# Side-chain recognition between a minibinder and a DUF1579 domain-containing protein

The target, a DUF1579 domain-containing protein from Rhodanobacteraceae: MNGSCIGRAALTLLLAAGLSPATTASASAGMTNELAPLAWFVGTWQCAGQFSNGSPIHSREIFSAEMDGHWLRMQHADTPPNRYAADEWWGYDHATRQFVVTVFDNTGGVRHYVSSGWTGTTLSLRNTATSGYIDRFVFRRSSDAQYRVSYAHLDGRGAWQPGDELTCRRDAGSPA

The starting minibinder, 77 residues long: MRQRFDQEMVRHVKELGPDGTILRDVPAEDIALDDADSVASVELRYVFGPDFAAFLVRTTDGRRFRVVAPPEALQEV

Backbone model:
């Protein structure tokens, strides 16, 4: 017999843990446990809405798990005639126990936000700035296939002024 | 001709060198964009959409800046 009981019995007992299928680990779309609450966003979304002055917006948003599931990347591109584009990285900060979002955009700017996560169907991103231009995004999920996102900035009187709003529908036109 | 920015609407500012290279990010409050006597000229350079545009701004002290703000942030006095 090619094995001592210690070495091979331990291997046999550990391999009796072959009762544990490896595929049970993929419930969060390849994201870490800390980011799992944001896995709902993963996919492609077609968005339509308007600025506060009524001008239309159409855009495409793509959320994907990146960097071994430590980040959720969002790519935002407006459809012409608008030319705004952004690349966003959503993560979790263990030291502060909250979500963090960094937005890089084609204006050459970078903005940073934090979120405590979902409150019911609402997810709020607050700019980390304490002075100057202060803004927020508020996401509201309305079904498994739709969210609305509202953008606003803080005026000099401390009131939130609406900037734009988008309704985003999960893209069903491209089967996998 | 006299122009200024509503400074609370300015998203960000970058100082430019003579060749148009970006030298540094600058807090908007450090360059008096809200004082028309400090603003020598403003040129709209690019429109990203109704709430994002880039301006080339020359200040009266001879410096140049790329200012990102909505178009309505620019006011004539």

The site spans strands and loops of the target. Binder strand 4 pairs with the backbone of target R83 and Y84, while strand 2 meets target T107 through G109 and Y133. Binder strands 5 and 6 also reach target T107, and the loop after strand 4 rests against target F51.

All structures described here, and all gains, losses and neutral effects, are computational estimates rather than measurements.

## Step 1: D51N

The D51N variant is predicted to be better able to bind than the starting design. Both side chains at this binder loop position lie against target F51, but aspartate also puts a negative charge near target D164. Asparagine is similar in size and uncharged, so it probably relieves that repulsion. This variant becomes the running best.

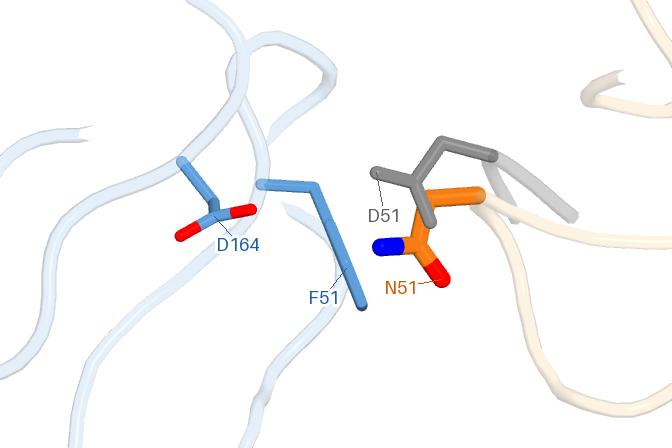
D51N beside target F51 and D164, with the old side chain gray, the new one orange and target residues blue. These views use one predicted model apiece and draw its polar contacts as dashes; a bond that most other predictions lack is treated as absent in the text.

## Step 2: F52R

The binder bearing F52R is computed to underperform the running best by a wide margin. On binder strand 5, F52 sits against target Y84 and T107, whereas the arginine variant yields no reliable model of the complex. A flexible, charged side chain is presumably a poor substitute for the ring on this surface. F52 stays.

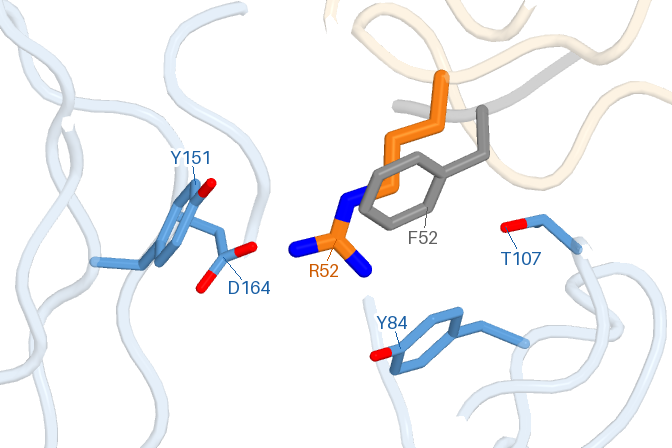
F52R with target Y84, T107, Y151 and D164.

## Step 3: V10S/V68S

In mutant V10S/V68S, predicted binding is greatly diminished. Binder loop residue V10 only grazes target Y133, while V68 on strand 6 rests on target T107. With both serines, the binder cannot be placed with confidence. Lost nonpolar packing, at the interface or within the binder, is a plausible cause, but neither substitution can be singled out. Both valines remain.

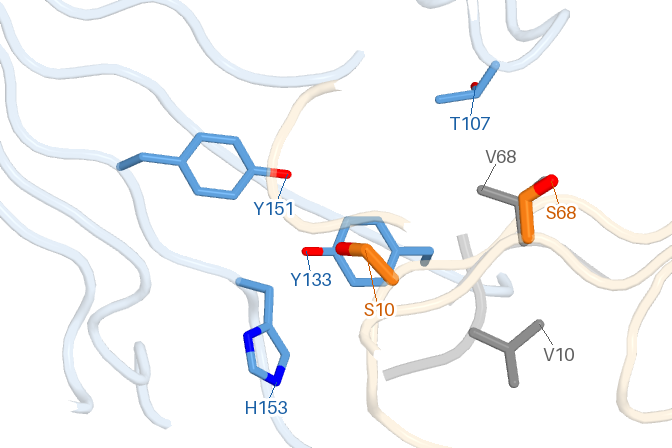
V10S/V68S laid onto the earlier design's pose, with target T107, Y133, Y151 and H153.

## Step 4: E29K

What E29K does, in the model, is leave binding much as it was. Glutamate in this binder loop brushes target S131 and G132, and lysine brushes only S131, suggesting a position too peripheral for charge to matter. Binder F48 also loses its packing against target Y84, without evident cost. The substitution is not kept.

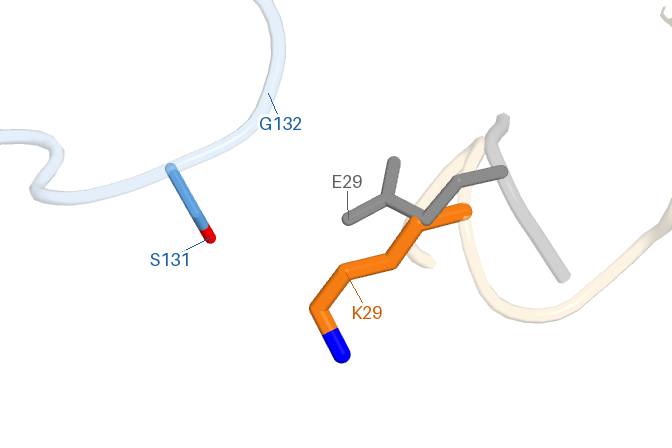
E29K with target S131 and G132.

## Step 5: F52M

The computed binding verdict on F52M is much worse. Methionine reaches the same target residues as phenylalanine, Y84 and T107, so the contacts alone do not explain the loss. Together with F52R, the result suggests that this strand position needs a flat, rigid ring as well as nonpolar character. F52 is retained.

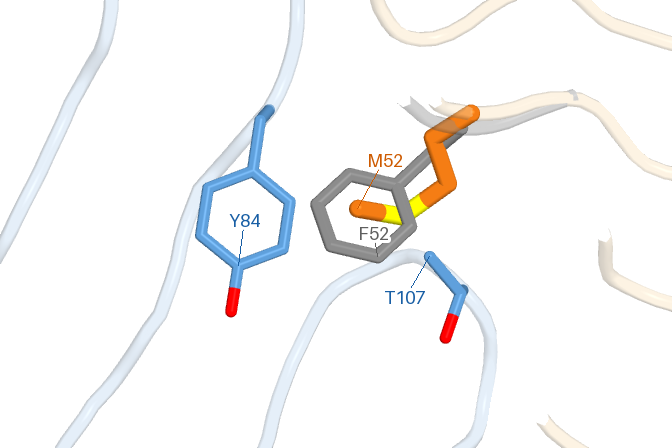
F52M with target Y84 and T107.

## Step 6: E8Q

The E8Q substitution is about neutral for predicted affinity. Binder loop residue E8 lies against target D155 and hydrogen-bonds to the backbone of target G156. Glutamine touches both without that bond, and the packing of binder F48 on target Y84 lapses. Removing a charge beside an aspartate may offset these losses. The running best is unchanged.

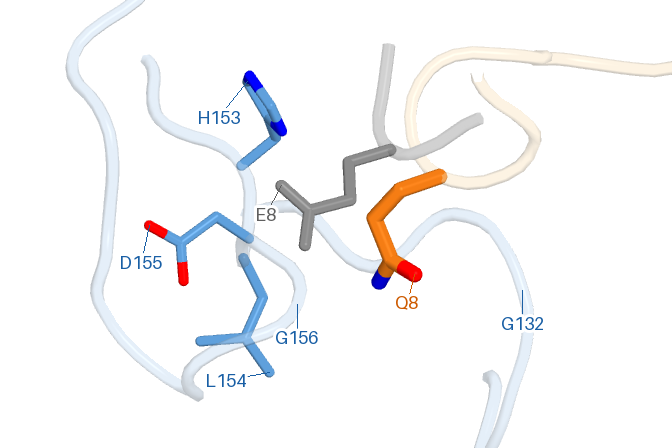
E8Q with target G132 and H153 through G156.

## Step 7: G49Y

The G49Y variant is expected to be far less able to bind. Glycine on binder strand 4 makes only glancing contact with target N82, and tyrosine leaves the binder without a dependable bound arrangement. Its bulky ring may not fit so close to the paired backbones. The substitution is dropped.

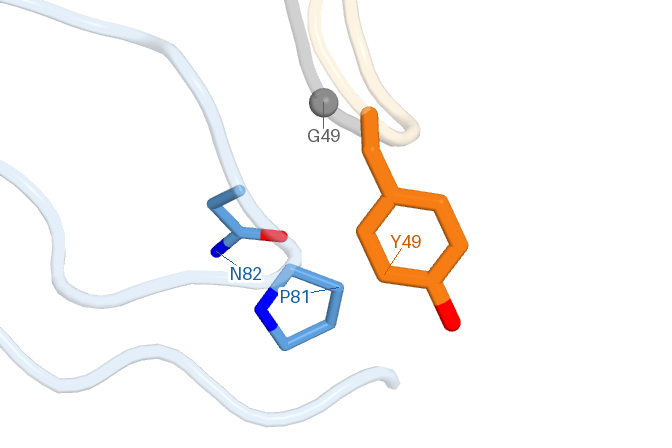
G49Y with target P81 and N82.

## Step 8: N51M

The binder bearing N51M is modelled to perform like the running best. Methionine maintains the loop's contact with target F51, although binder F52 slips off target T107. That such different neutral side chains fare alike supports charge removal as the reason for the gain from D51N. Binder N51 stays.

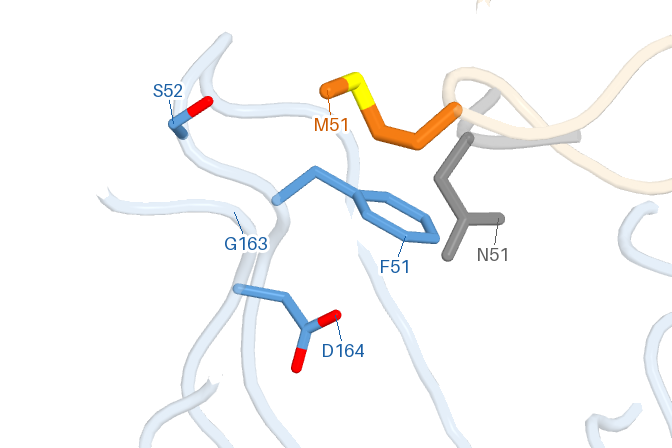
N51M with target F51, S52, G163 and D164.

## Step 9: E8H

In mutant E8H, computed binding is enhanced. Histidine lies against target D155 and G156, giving up glutamate's hydrogen bond to the backbone, while binder F48 loses its packing on target Y84. Less repulsion from target D155 may help, but glutamine also removed the charge and made the same contacts without a gain, so the advantage is not fully explained. E8H is carried forward.

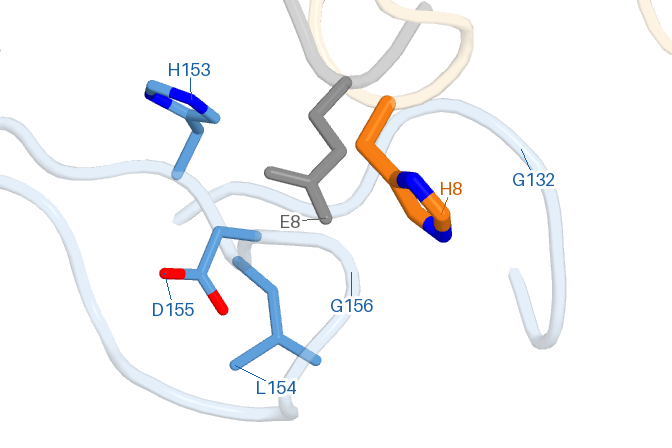
E8H with target G132 and H153 through G156.

## Step 10: Y46E

What Y46E does is boost predicted binding. On binder strand 4, tyrosine leans on target R83 and hydrogen-bonds to it, whereas glutamate forms a salt bridge. The same arginine gains a hydrogen bond from the backbone of binder V47 and packing from binder F48, suggesting that the charge pair helps seat the whole strand. Y46E joins the running best.

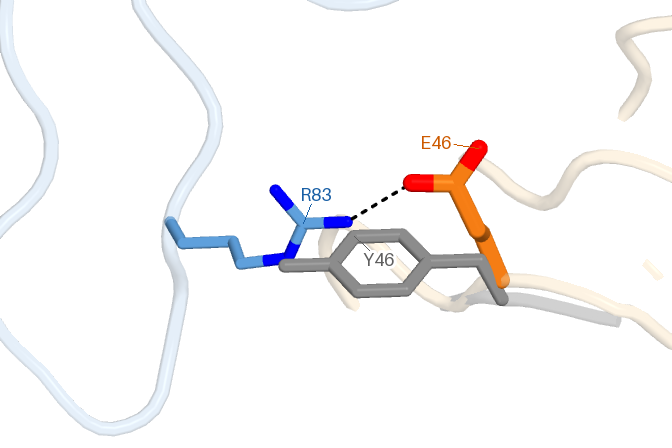
Y46E with target R83.

## Step 11: H8N

The modelled binding verdict on H8N is steady. Asparagine keeps this loop against target D155 but no longer reaches target G156. Neither that contact nor the histidine ring therefore seems essential, though the contacts do not show why asparagine matches histidine when glutamine only matched glutamate. H8 is retained.

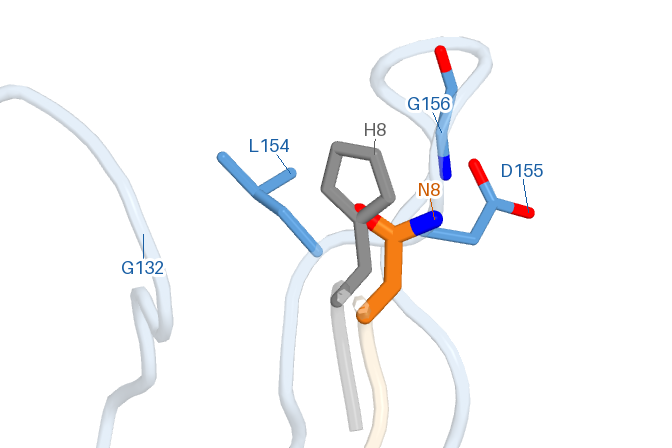
H8N with target G132, L154, D155 and G156.

## Step 12: M9L/V47G

The M9L/V47G pair reduces predicted affinity. Binder loop residue M9 skims target Y133 and H153, while leucine settles against H153. On binder strand 4, glycine preserves valine's backbone hydrogen bond to target R83, but binder F52 parts from target Y84. Glycine may loosen the strand, although its effect cannot be separated from leucine's. Neither substitution is kept.

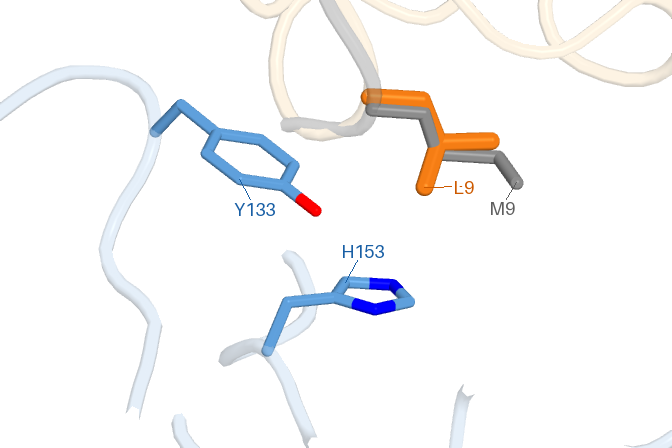
M9L with target Y133 and H153.

## Step 13: R66V

The R66V variant is predicted to be less able to bind. From binder strand 6, arginine donates a hydrogen bond to the backbone of target T107, whereas valine makes no lasting target contact. Binder H12 also trades its hydrogen bond to target T107 for packing, and loses both its contact with target G108 and its bond to the target G109 backbone. R66, which appears to support this network, stays.

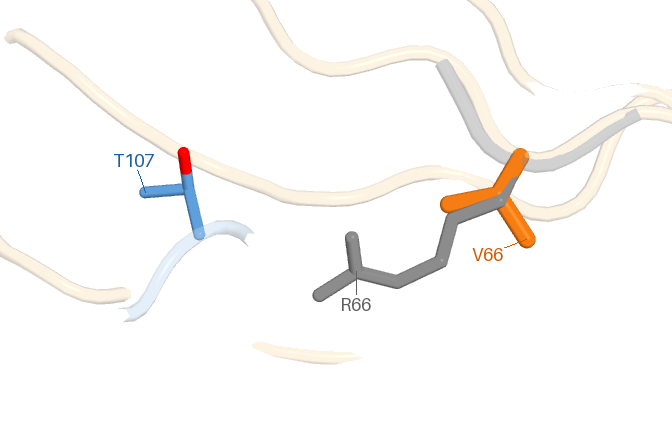
R66V with target T107.

## Step 14: H8S/F48L

The binder bearing H8S/F48L underperforms the running best in the calculation. Serine in the loop retains target D155 but loses G156. Leucine on strand 4 preserves the backbone pairing and the packing against target R83, N106 and T107, but lacks phenylalanine's packing on Y84. Binder H12 and K14 stop resting on target G108, while binder F52 gains contact with target T107.

Leucine may fill the space less well, but packing on target Y84 has lapsed harmlessly before, and serine could share the blame. Both substitutions are dropped.

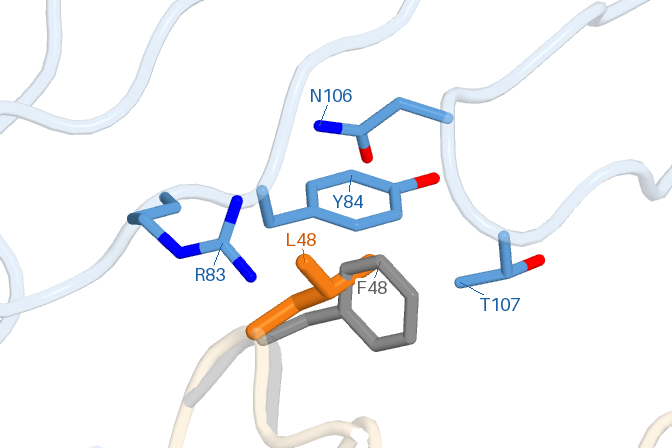
F48L with target R83, Y84, N106 and T107.

## Step 15: R66L

In mutant R66L, expected binding is diminished. Like valine, leucine forfeits the bond to the target T107 backbone, finds no stable contact and disturbs binder H12 in the same way. A new hydrogen bond from binder R11 to target Y151 does not make up the difference. Both nonpolar replacements point to a need for arginine's reach and hydrogen-bond donors. R66 remains.

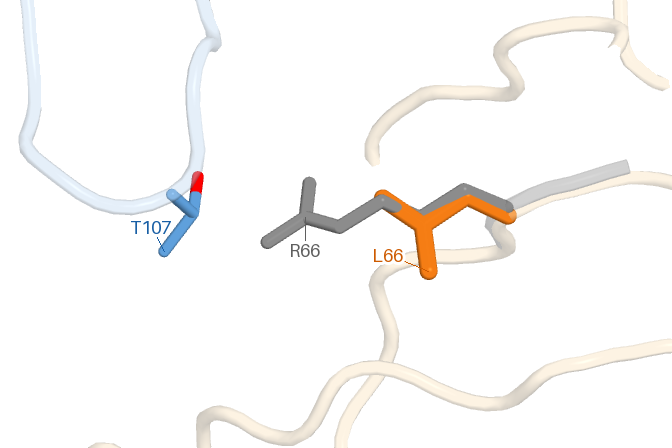
R66L with target T107.

## Step 16: G49N/P70K

What G49N/P70K does is raise computed affinity. Where glycine scarcely met target N82, asparagine on binder strand 4 nestles among target F51, N82 and Y84 and hydrogen-bonds to target D78. A compact polar group apparently fits where tyrosine did not. Binder loop residue P70 has no persistent target contact, but lysine reaches target H153.

Elsewhere, binder R11 gains packing on target R111, a salt bridge to D135 and a hydrogen bond to Y151, while binder P50 leaves target S55. Neither substitution can be credited alone, and both are carried forward.

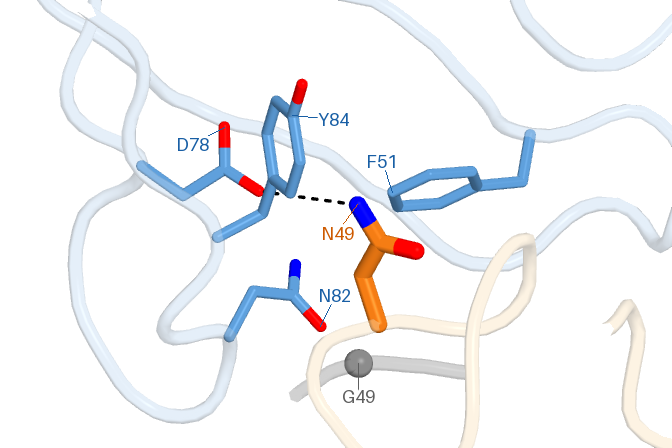
G49N with target F51, D78, N82 and Y84.

## Step 17: R11E

The predicted binding verdict on R11E is little changed. On binder strand 2, arginine forms salt bridges with target D105 and D135 and hydrogen-bonds to target Y151 and R111, but sits near the positive charge of R111. Glutamate exchanges these interactions for a salt bridge with target R111, still lying against it and Y133.

Binder H12 loses its hydrogen bonds to target T107 and G109, and packing shifts around binder H12, N51 and F52. This patch of mixed charge seems to offer either sign a partner. R11 stays.

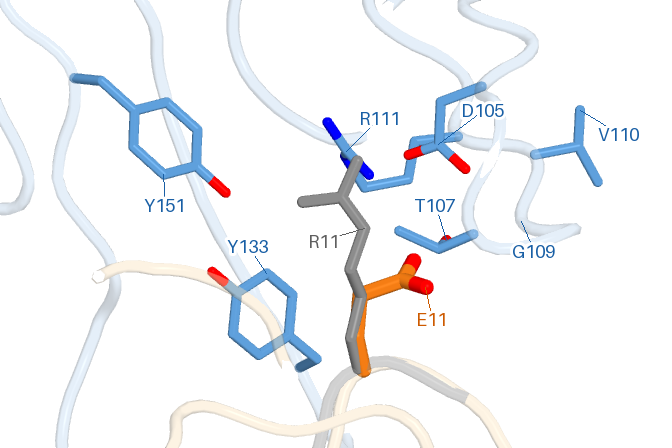
R11E with target D105, T107, G109, R111, Y133 and Y151.

## What the target favors

The overall best design comes from step 16. It carries E8H/Y46E/G49N/D51N/P70K, has a confidently modelled interface and is predicted to bind far better than the start.

Its sequence: MRQRFDQHMVRHVKELGPDGTILRDVPAEDIALDDADSVASVELREVFNPNFAAFLVRTTDGRRFRVVAKPEALQEV

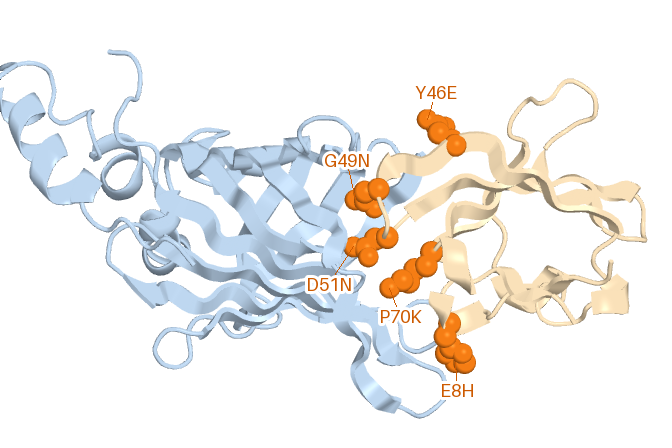
The whole final complex, with the target pale blue, the binder pale orange and side chains that differ from the start as orange spheres.

The predictions favor a binder whose strand 4 pairs with the backbone of target R83 and Y84, with nonpolar packing around target Y84 and T107. The clearest side-chain preference is for an aromatic ring at binder position 52. Binder F48, V47, V68 and V10 are also best retained, though that evidence comes from paired substitutions.

Around this center, the models favor an acid at binder position 46 facing target R83, a neutral residue at binder position 51 near target D164, and arginine at binder position 66 to reach the target T107 backbone. Histidine or asparagine suits binder position 8, and binder N49 and K70 are favored as a pair. Binder positions 11 and 29 tolerate either charge.

The binder changes to avoid, by these predictions, are flexible replacements for F52, a bulky ring at 49, a negative charge at 51 and aliphatic side chains at 66.